# A nanobody against an Enterococcus FAD/NAD(P)-binding protein

The target is an FAD/NAD(P)-binding domain-containing protein from Enterococcus, possibly a single domain of it. All structures here are computed, and each mutation's effect is inferred from prediction rather than measured.

Target sequence: MLLTRCKNYHLYQLSQTEQEIQKAKTREFGDRILVMGSCFLDCQVAVELAEQGKEVIIIERLDELLHDCLHSPMRAELMKRLEALVVLFYLETIIIKVEKDQVYLMNQENIKTSLTVDTIIVPKNYEFC

Starting nanobody: QVQLQESGGGLVQAGGSLRLSCAASGSPVGDNAMGWYRQAPGKEREFVAGINSRGNTIYADSVKGRFTISRDNAKNTVYLQMNSLKPEDTAVYYCAVSSRDRGSFPTFRRKDFAYWGQGTQVTVSS

In silico complex, binder last:
Amino acid sequence: MLLTRCKNYHLYQLSQTEQEIQKAKTREFGDRILVMGSCFLDCQVAVELAEQGKEVIIIERLDELLHDCLHSPMRAELMKRLEALVVLFYLETIIIKVEKDQVYLMNQENIKTSLTVDTIIVPKNYEFC
Amino acid sequence: QVQLQESGGGLVQAGGSLRLSCAASGSPVGDNAMGWYRQAPGKEREFVAGINSRGNTIYADSVKGRFTISRDNAKNTVYLQMNSLKPEDTAVYYCAVSSRDRGSFPTFRRKDFAYWGQGTQVTVSS
Repeated sequence: MLLTRCKNYHLYQLSQTEQEIQKAKTREFGDRILVMGSCFLDCQVAVELAEQGKEVIIIERLDELLHDCLHSPMRAELMKRLEALVVLFYLETIIIKVEKDQVYLMNQENIKTSLTVDTIIVPKNYEFC
Repeated sequence: QVQLQESGGGLVQAGGSLRLSCAASGSPVGDNAMGWYRQAPGKEREFVAGINSRGNTIYADSVKGRFTISRDNAKNTVYLQMNSLKPEDTAVYYCAVSSRDRGSFPTFRRKDFAYWGQGTQVTVSS
């Protein structure tokens, strides 16, 4: 499932030692994952990663997650699954800077924070999601 | 239903410290995000600090390094330790607890907070 979905995503691995750079050729995600976007597919990827024991955080530039399925009965079930897996997300939030393994975020109220992240997952169609 | 009661405000000289407390009653709030906002006269209520259910904290730039938010789930209480206080910190400070309507997600936006206290005055003199 996850490998099939990887064709739709760019993966950005952060904070690599020489040994970690060599391991990156094996497509390892690390333990701390940031997913950009919260469309239905993005949230399914987040669930799959969280089920593998990854620490997953979603950021969403819009005011609503799962905005591509607001009227679907599957939306409520997916939201319940995200909560049970303790997937965190930040609404109306963008990445403003990345330095090594630190990702700096800012929301619509100009509140800034940083997260330690091993991999950023970006949908190839992020602009249209 | 959650009811919030702030305490610990008062008058302090610049450079001093205060610790605000916010006791929640009615329901446990350990699974919710909690935060502090403040409102100075003639200004809109602004974000000060937040803490989510996993213990991640966020601070407004103006207070980062000087203020510390923490929580004690056994006492159903959130705290704001305010050090190196400046006259610009003078405001009514409000405690807030998130709604679970948005999937218990810790975004720290004003609209994500459903429950608010009545506020406690902090006045920092020169």

Numbering is sequential along each chain, not by an antibody scheme. The nanobody's CDR3 loop lies along the target strand from Leu88 to Leu91, touching it through Phe105, Pro106 and Thr107. Around this strand, binder Arg100 pairs with target Glu83, and binder Arg109 and Lys111 with target Asp63 and Glu92. From CDR2, Arg54 reaches target Glu55, Val86 and Leu88. Binder Phe47, Ile58 and Asp61 meet another target strand, at Ile111 to Thr113.

Each round mutates the parent, the best design so far.

## Round 1

Glycine 103 to arginine and phenylalanine 105 to tyrosine, both in CDR3, give predicted binding indistinguishable from the parent's. Where glycine only grazed the target helix, Arg103 forms a salt bridge with Glu83 and hydrogen-bonds to the Met79 backbone. Tyr105, however, gives up phenylalanine's close fit against target Leu65 and Phe89. Gain and loss may cancel, and the parent stays.

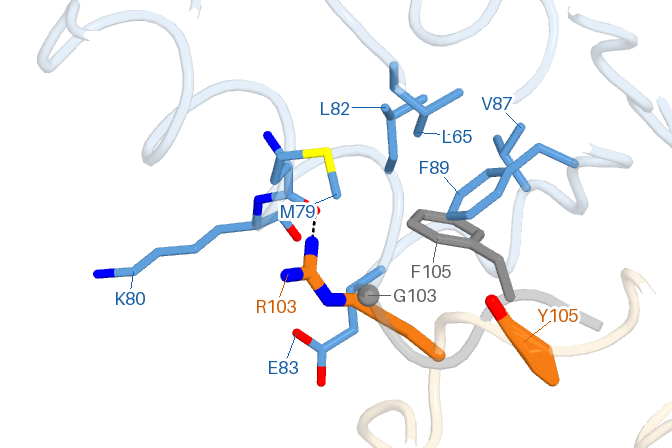
Glycine 103 to arginine and phenylalanine 105 to tyrosine near target Leu65, Met79, Glu83 and Phe89, with old side chains gray, new ones orange and target residues blue. These views use one predicted model apiece and draw its polar contacts as dashes; a bond that most other predictions lack is treated as absent in the text.

## Round 2

With arginine 54 to valine in CDR2 and arginine 109 to lysine in CDR3, the predicted complex is looser. The variant cannot be placed reliably, so its contacts are unknown. Valine cannot reproduce Arg54's salt bridge to target Glu55, and lysine may span target Asp63 and Glu92 less well than Arg109. Either could matter, and neither is kept.

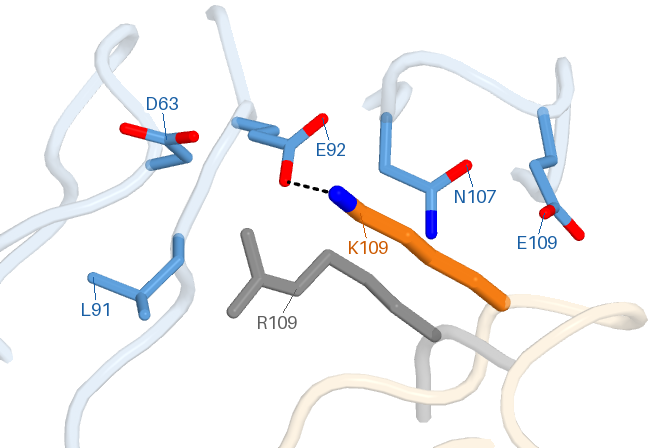
Arginine 109 to lysine beside target Asp63, Leu91 and Glu92.

## Round 3

The variant with proline 106 to methionine, in CDR3, is predicted to bind more strongly. Proline touched only target Leu88, whereas methionine lies against both Leu88 and Tyr90 and makes a backbone hydrogen bond with Phe89. Proline lacks an amide hydrogen, so its replacement plausibly frees the loop to pair with the strand while adding hydrophobic reach. The pose shifts, bringing binder Arg54 to target Glu83 and binder Asp61 into backbone pairing with target Lys112. This becomes the parent.

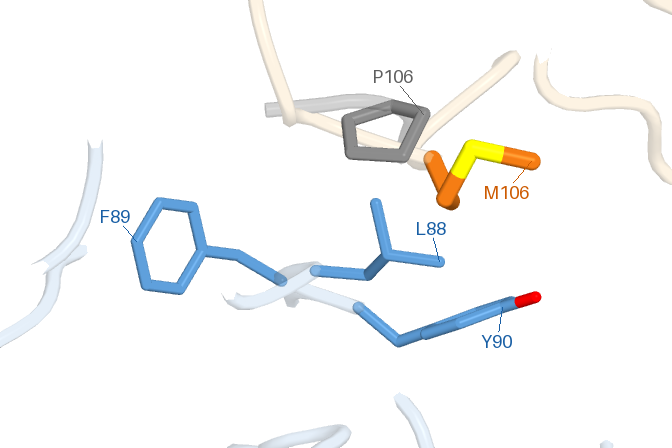
Proline 106 to methionine against target Leu88, Phe89 and Tyr90.

## Round 4

Once phenylalanine 105 to asparagine and phenylalanine 113 to methionine enter CDR3, the modelled interaction strengthens. Asn105 retains contact with target Phe89 but releases Leu65 and Leu91, while position 113 has no stable contact before or after. Binder Arg102 now rests on Phe89 and pairs with target Glu64, and binder Lys111 pairs with Glu92. A smaller residue at 105 may make room for Arg102, though the mutations are not tested separately. Both are carried forward.

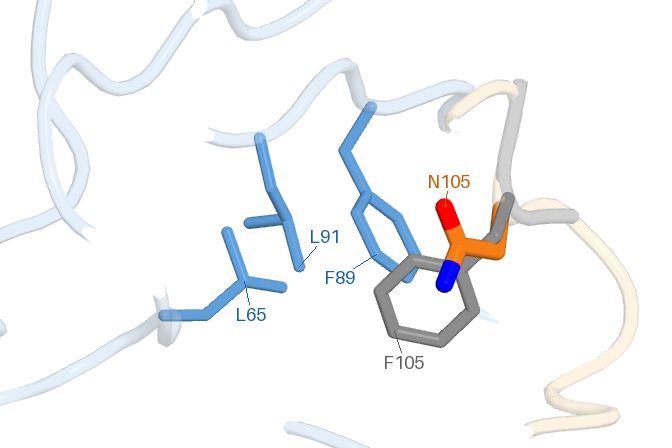
Phenylalanine 105 to asparagine near target Leu65, Phe89 and Leu91.

## Round 5

Arginine 54 to phenylalanine and arginine 100 to tyrosine make predicted binding inferior to the parent's. Phe54 leans on target Glu83 and Val86 but cannot keep the salt bridge to Glu83. Tyr100 loses arginine's faint contact with target Asp63 and Glu64, and binder Arg102 lets go of Glu64 and Phe89. The lost charge pairing is a likely cost, and the parent stays.

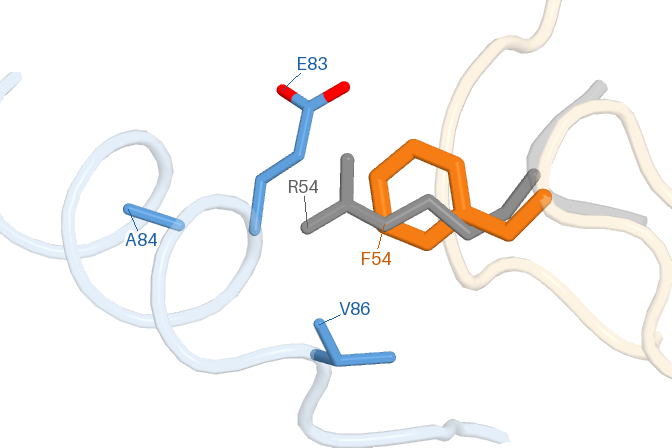
Arginine 54 to phenylalanine beside target Glu83 and Val86.

## Round 6

The complex bearing arginine 54 to alanine and threonine 107 to asparagine is predicted to be far looser. Ala54 reaches neither target Glu83 nor Val86, and binder Ser104 loses its hydrogen bonds to Glu83 as well. In CDR3, Asn107 preserves threonine's bond to the target Leu91 backbone and also touches Tyr90. The visible damage thus centers on Glu83, although asparagine may contribute. Both mutations are dropped.

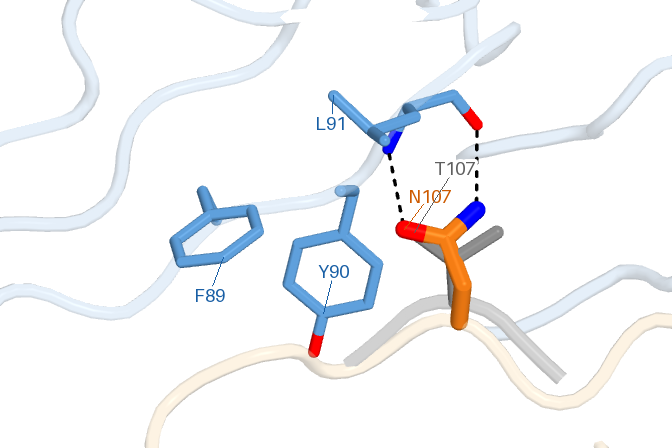
Threonine 107 to asparagine along target Phe89, Tyr90 and Leu91.

## Round 7

With arginine 100 to glutamate and glycine 103 to arginine, the nanobody is expected to bind more strongly. Glu100 has no lasting target contact, and Arg103 only brushes target Glu83, without the salt bridge of round 1. The visible gain is that binder Arg102 settles against target Met79. Moving positive charge away from Asp63 and Glu64 and toward Glu83 might help, but the contacts explain little. This variant becomes the parent.

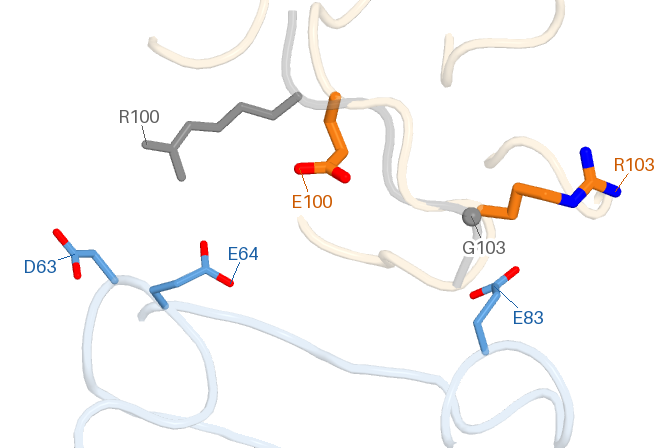
Arginine 100 to glutamate and glycine 103 to arginine near target Asp63, Glu64 and Glu83.

## Round 8

After asparagine 52 to methionine and arginine 54 to leucine in CDR2, the modelled interaction weakens sharply. Asn52 only skimmed target Leu88, but Arg54 held Glu83 by both side chain and backbone and lay against Val86. Neither replacement keeps a steady contact, and binder Arg102 leaves Met79 and Phe89. Hydrophobic bulk appears to be a poor substitute for arginine's reach and charge. The parent stays.

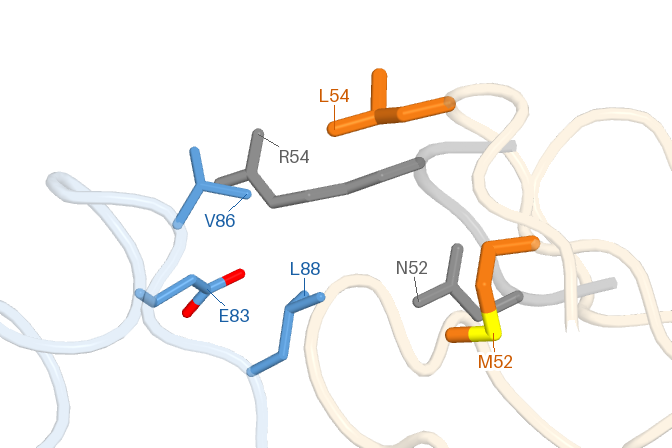
Asparagine 52 to methionine and arginine 54 to leucine near target Glu83, Val86 and Leu88.

## Round 9

Arginine 102 to serine with threonine 107 to asparagine gives predicted binding far inferior to the parent's. Arg102 offered a charged tip to target Glu64 and a long stem to Met79 and Phe89, whereas serine merely grazes Glu83 and Phe89. Asn107 again keeps its bond to target Leu91. Losing arginine's double role is the more evident explanation, and neither mutation is retained.

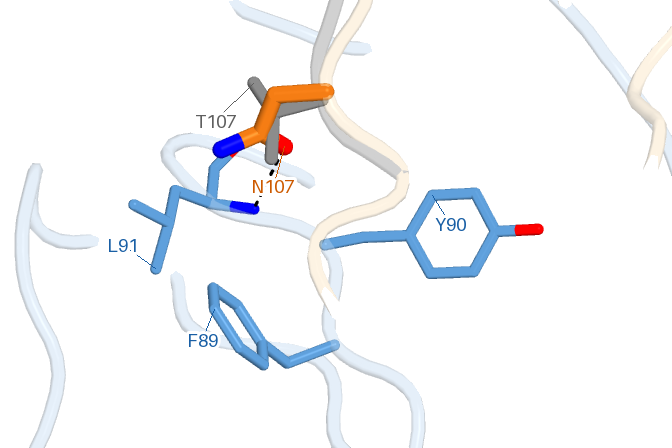
Threonine 107 to asparagine beside target Tyr90 and Leu91.

## Round 10

With isoleucine 58 to valine in CDR2 and threonine 107 to asparagine, the predicted complex is looser. Val58 still touches target Tyr90 and Thr113, and Asn107 still bonds to Leu91. Yet binder Arg102 loses Glu64, Met79 and Phe89, suggesting that small substitutions can unsettle the loop at a distance. Asn107 has now featured in repeated setbacks, though never alone. The parent stays.

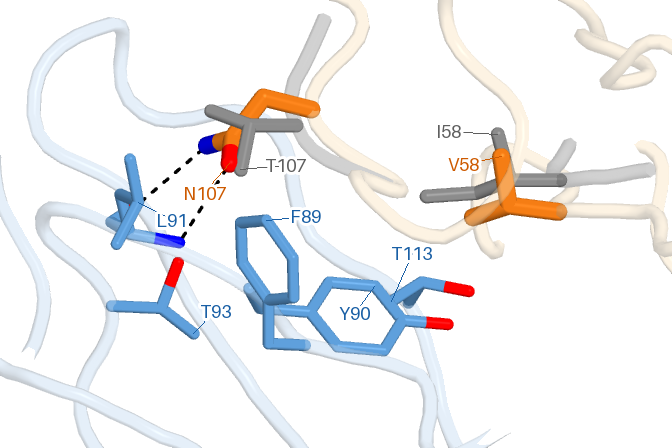
Isoleucine 58 to valine and threonine 107 to asparagine near target Tyr90, Leu91 and Thr113.

## Round 11

The variant with arginine 110 to lysine, in CDR3, is predicted to bind about as strongly as the parent. Lysine loses the salt bridge to target Glu109 but still lies against that residue and bonds to it through its own backbone. This salt bridge therefore seems to add little. The parent is unchanged.

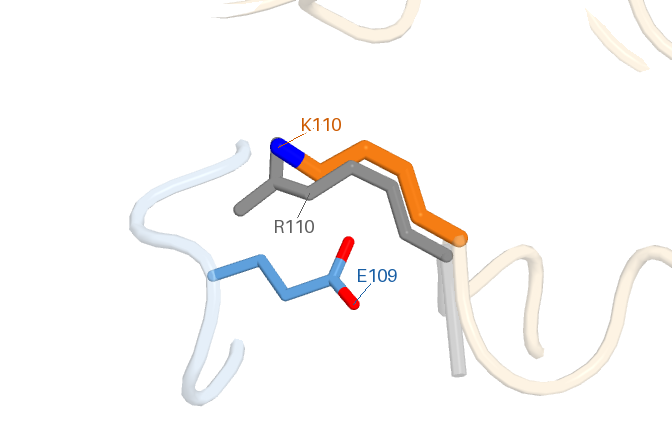
Arginine 110 to lysine beside target Glu109.

## Round 12

Once arginine 102 to serine and serine 104 to glycine are introduced, the modelled interaction weakens. Ser102 gives up target Glu64 and Met79 and scarcely reaches Phe89. Gly104 keeps the backbone pairing with Phe89 but loses serine's hydrogen bonds to Glu83 and its contact with Leu88. Binder Arg54 also loses its salt bridge, so the serine may help organize the group around Glu83. Neither mutation is kept.

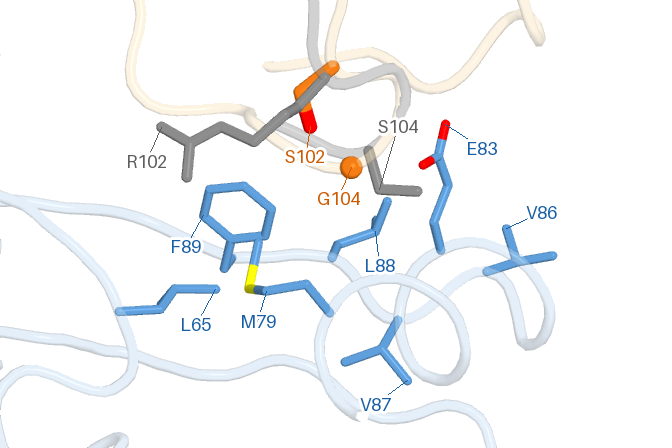
Arginine 102 to serine and serine 104 to glycine near target Met79, Glu83, Leu88 and Phe89.

## Round 13

Threonine 107 to leucine and lysine 111 to glutamine, in CDR3, leave predicted binding far below the parent's. Leu107 still touches target Leu91 but has no hydroxyl, and the hydrogen bond to that backbone disappears. Neutral Gln111 loses the salt bridge with target Glu92 and the backbone bond to Glu109. Together these losses probably release this end of the loop. The parent stays.

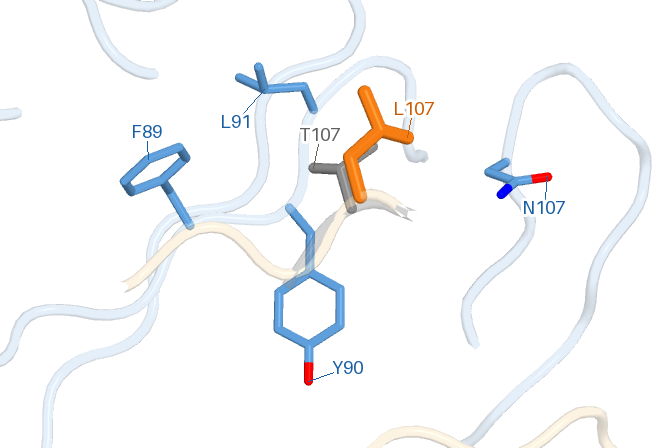
Threonine 107 to leucine near target Tyr90, Leu91 and Asn107.

## Round 14

The complex carrying serine 104 to glycine and asparagine 105 to tyrosine is predicted to be looser. Gly104 again forfeits target Glu83 and Leu88, and binder Arg54 again loses its salt bridge. Tyr105 covers more than asparagine did, adding target Leu65 and Leu91, but binder Arg102 leaves Met79 and Phe89. The ring may compete with arginine for space. Both mutations are dropped.

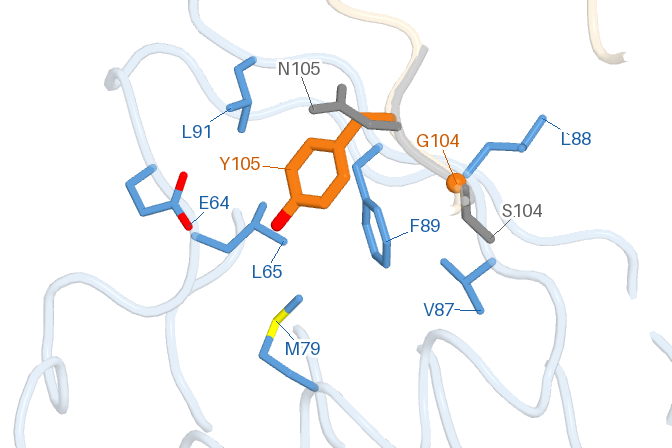
Serine 104 to glycine and asparagine 105 to tyrosine near target Leu65, Leu88, Phe89 and Leu91.

## Round 15

With arginine 102 to tyrosine and lysine 111 to histidine, the nanobody is expected to bind less strongly. Tyr102 covers target Met79, Glu83 and Phe89 but forms no salt bridge with Glu64. His111, shorter than lysine and mostly uncharged, loses target Glu92 and hardly reaches Glu109. The retained packing apparently cannot offset the missing charges, and the parent stays.

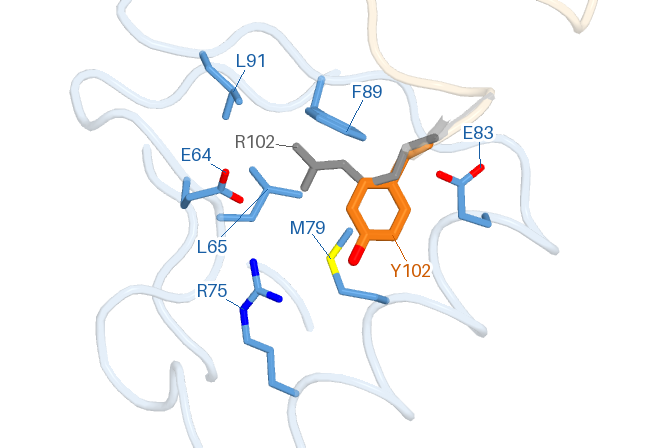
Arginine 102 to tyrosine near target Glu64, Met79, Glu83 and Phe89.

## Round 16

After asparagine 105 to valine and methionine 106 to leucine, the modelled interaction weakens greatly. Val105 touches target Leu91 instead of Phe89, while Leu106 keeps methionine's contacts with Leu88, Phe89 and Tyr90. Elsewhere, binder Arg54 slips from Val86 and Arg102 from Met79. Branched side chains may fit the loop less well, but the contacts do not account for so large a drop. Neither mutation is kept.

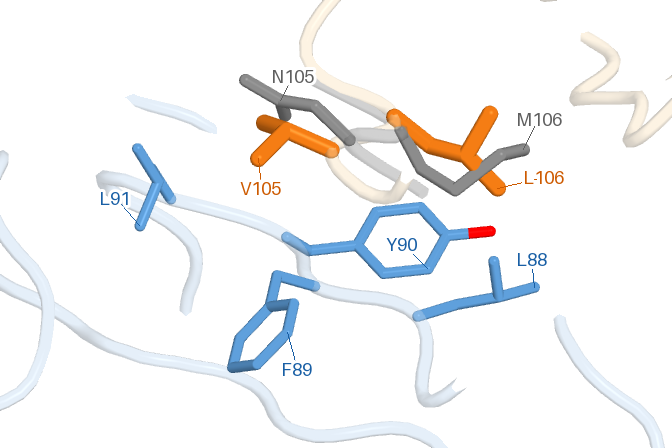
Asparagine 105 to valine and methionine 106 to leucine along target Leu88 to Leu91.

## What this target wants from a binder

The best design is that of round 7, carrying Glu100, Arg103, Asn105, Met106 and Met113. It is predicted to bind far better than the starting nanobody, and its interface is modelled with confidence.

Final nanobody: QVQLQESGGGLVQAGGSLRLSCAASGSPVGDNAMGWYRQAPGKEREFVAGINSRGNTIYADSVKGRFTISRDNAKNTVYLQMNSLKPEDTAVYYCAVSSEDRRSNMTFRRKDMAYWGQGTQVTVSS

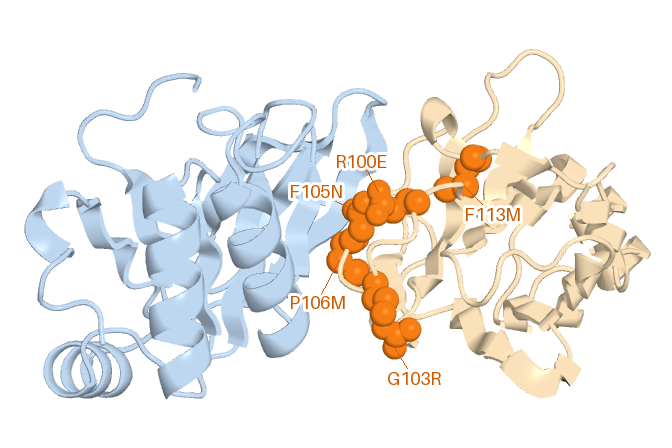
The final complex, with the target pale blue, the binder pale orange and side chains that differ from the start as orange spheres.

The predictions favor a CDR3 that hydrogen-bonds along the target's Leu88 to Leu91 strand. Ser104 and Met106 pair their backbones with Phe89, methionine covers Leu88 and Tyr90, and small hydroxyl side chains at 104 and 107 suit Glu83 and the Leu91 backbone. Asparagine is favored at 105, perhaps because it leaves room for Arg102. Binder Phe47, Ile58 and Asp61 support the neighboring Ile111 to Thr113 strand.

Around this core, the predictions favor long, positive side chains: binder Arg54 for target Glu83, Arg102 for Glu64, and Arg109 and Lys111 for Glu92. Position 110 accepts arginine or lysine.

They disfavor proline at 106, glycine at 104, asparagine or leucine at 107, valine at 105 combined with leucine at 106, and uncharged residues at 54, 102 or 111. Only the mutations at 106 to methionine and 110 to lysine are tested alone, so the other preferences are inferred from paired changes.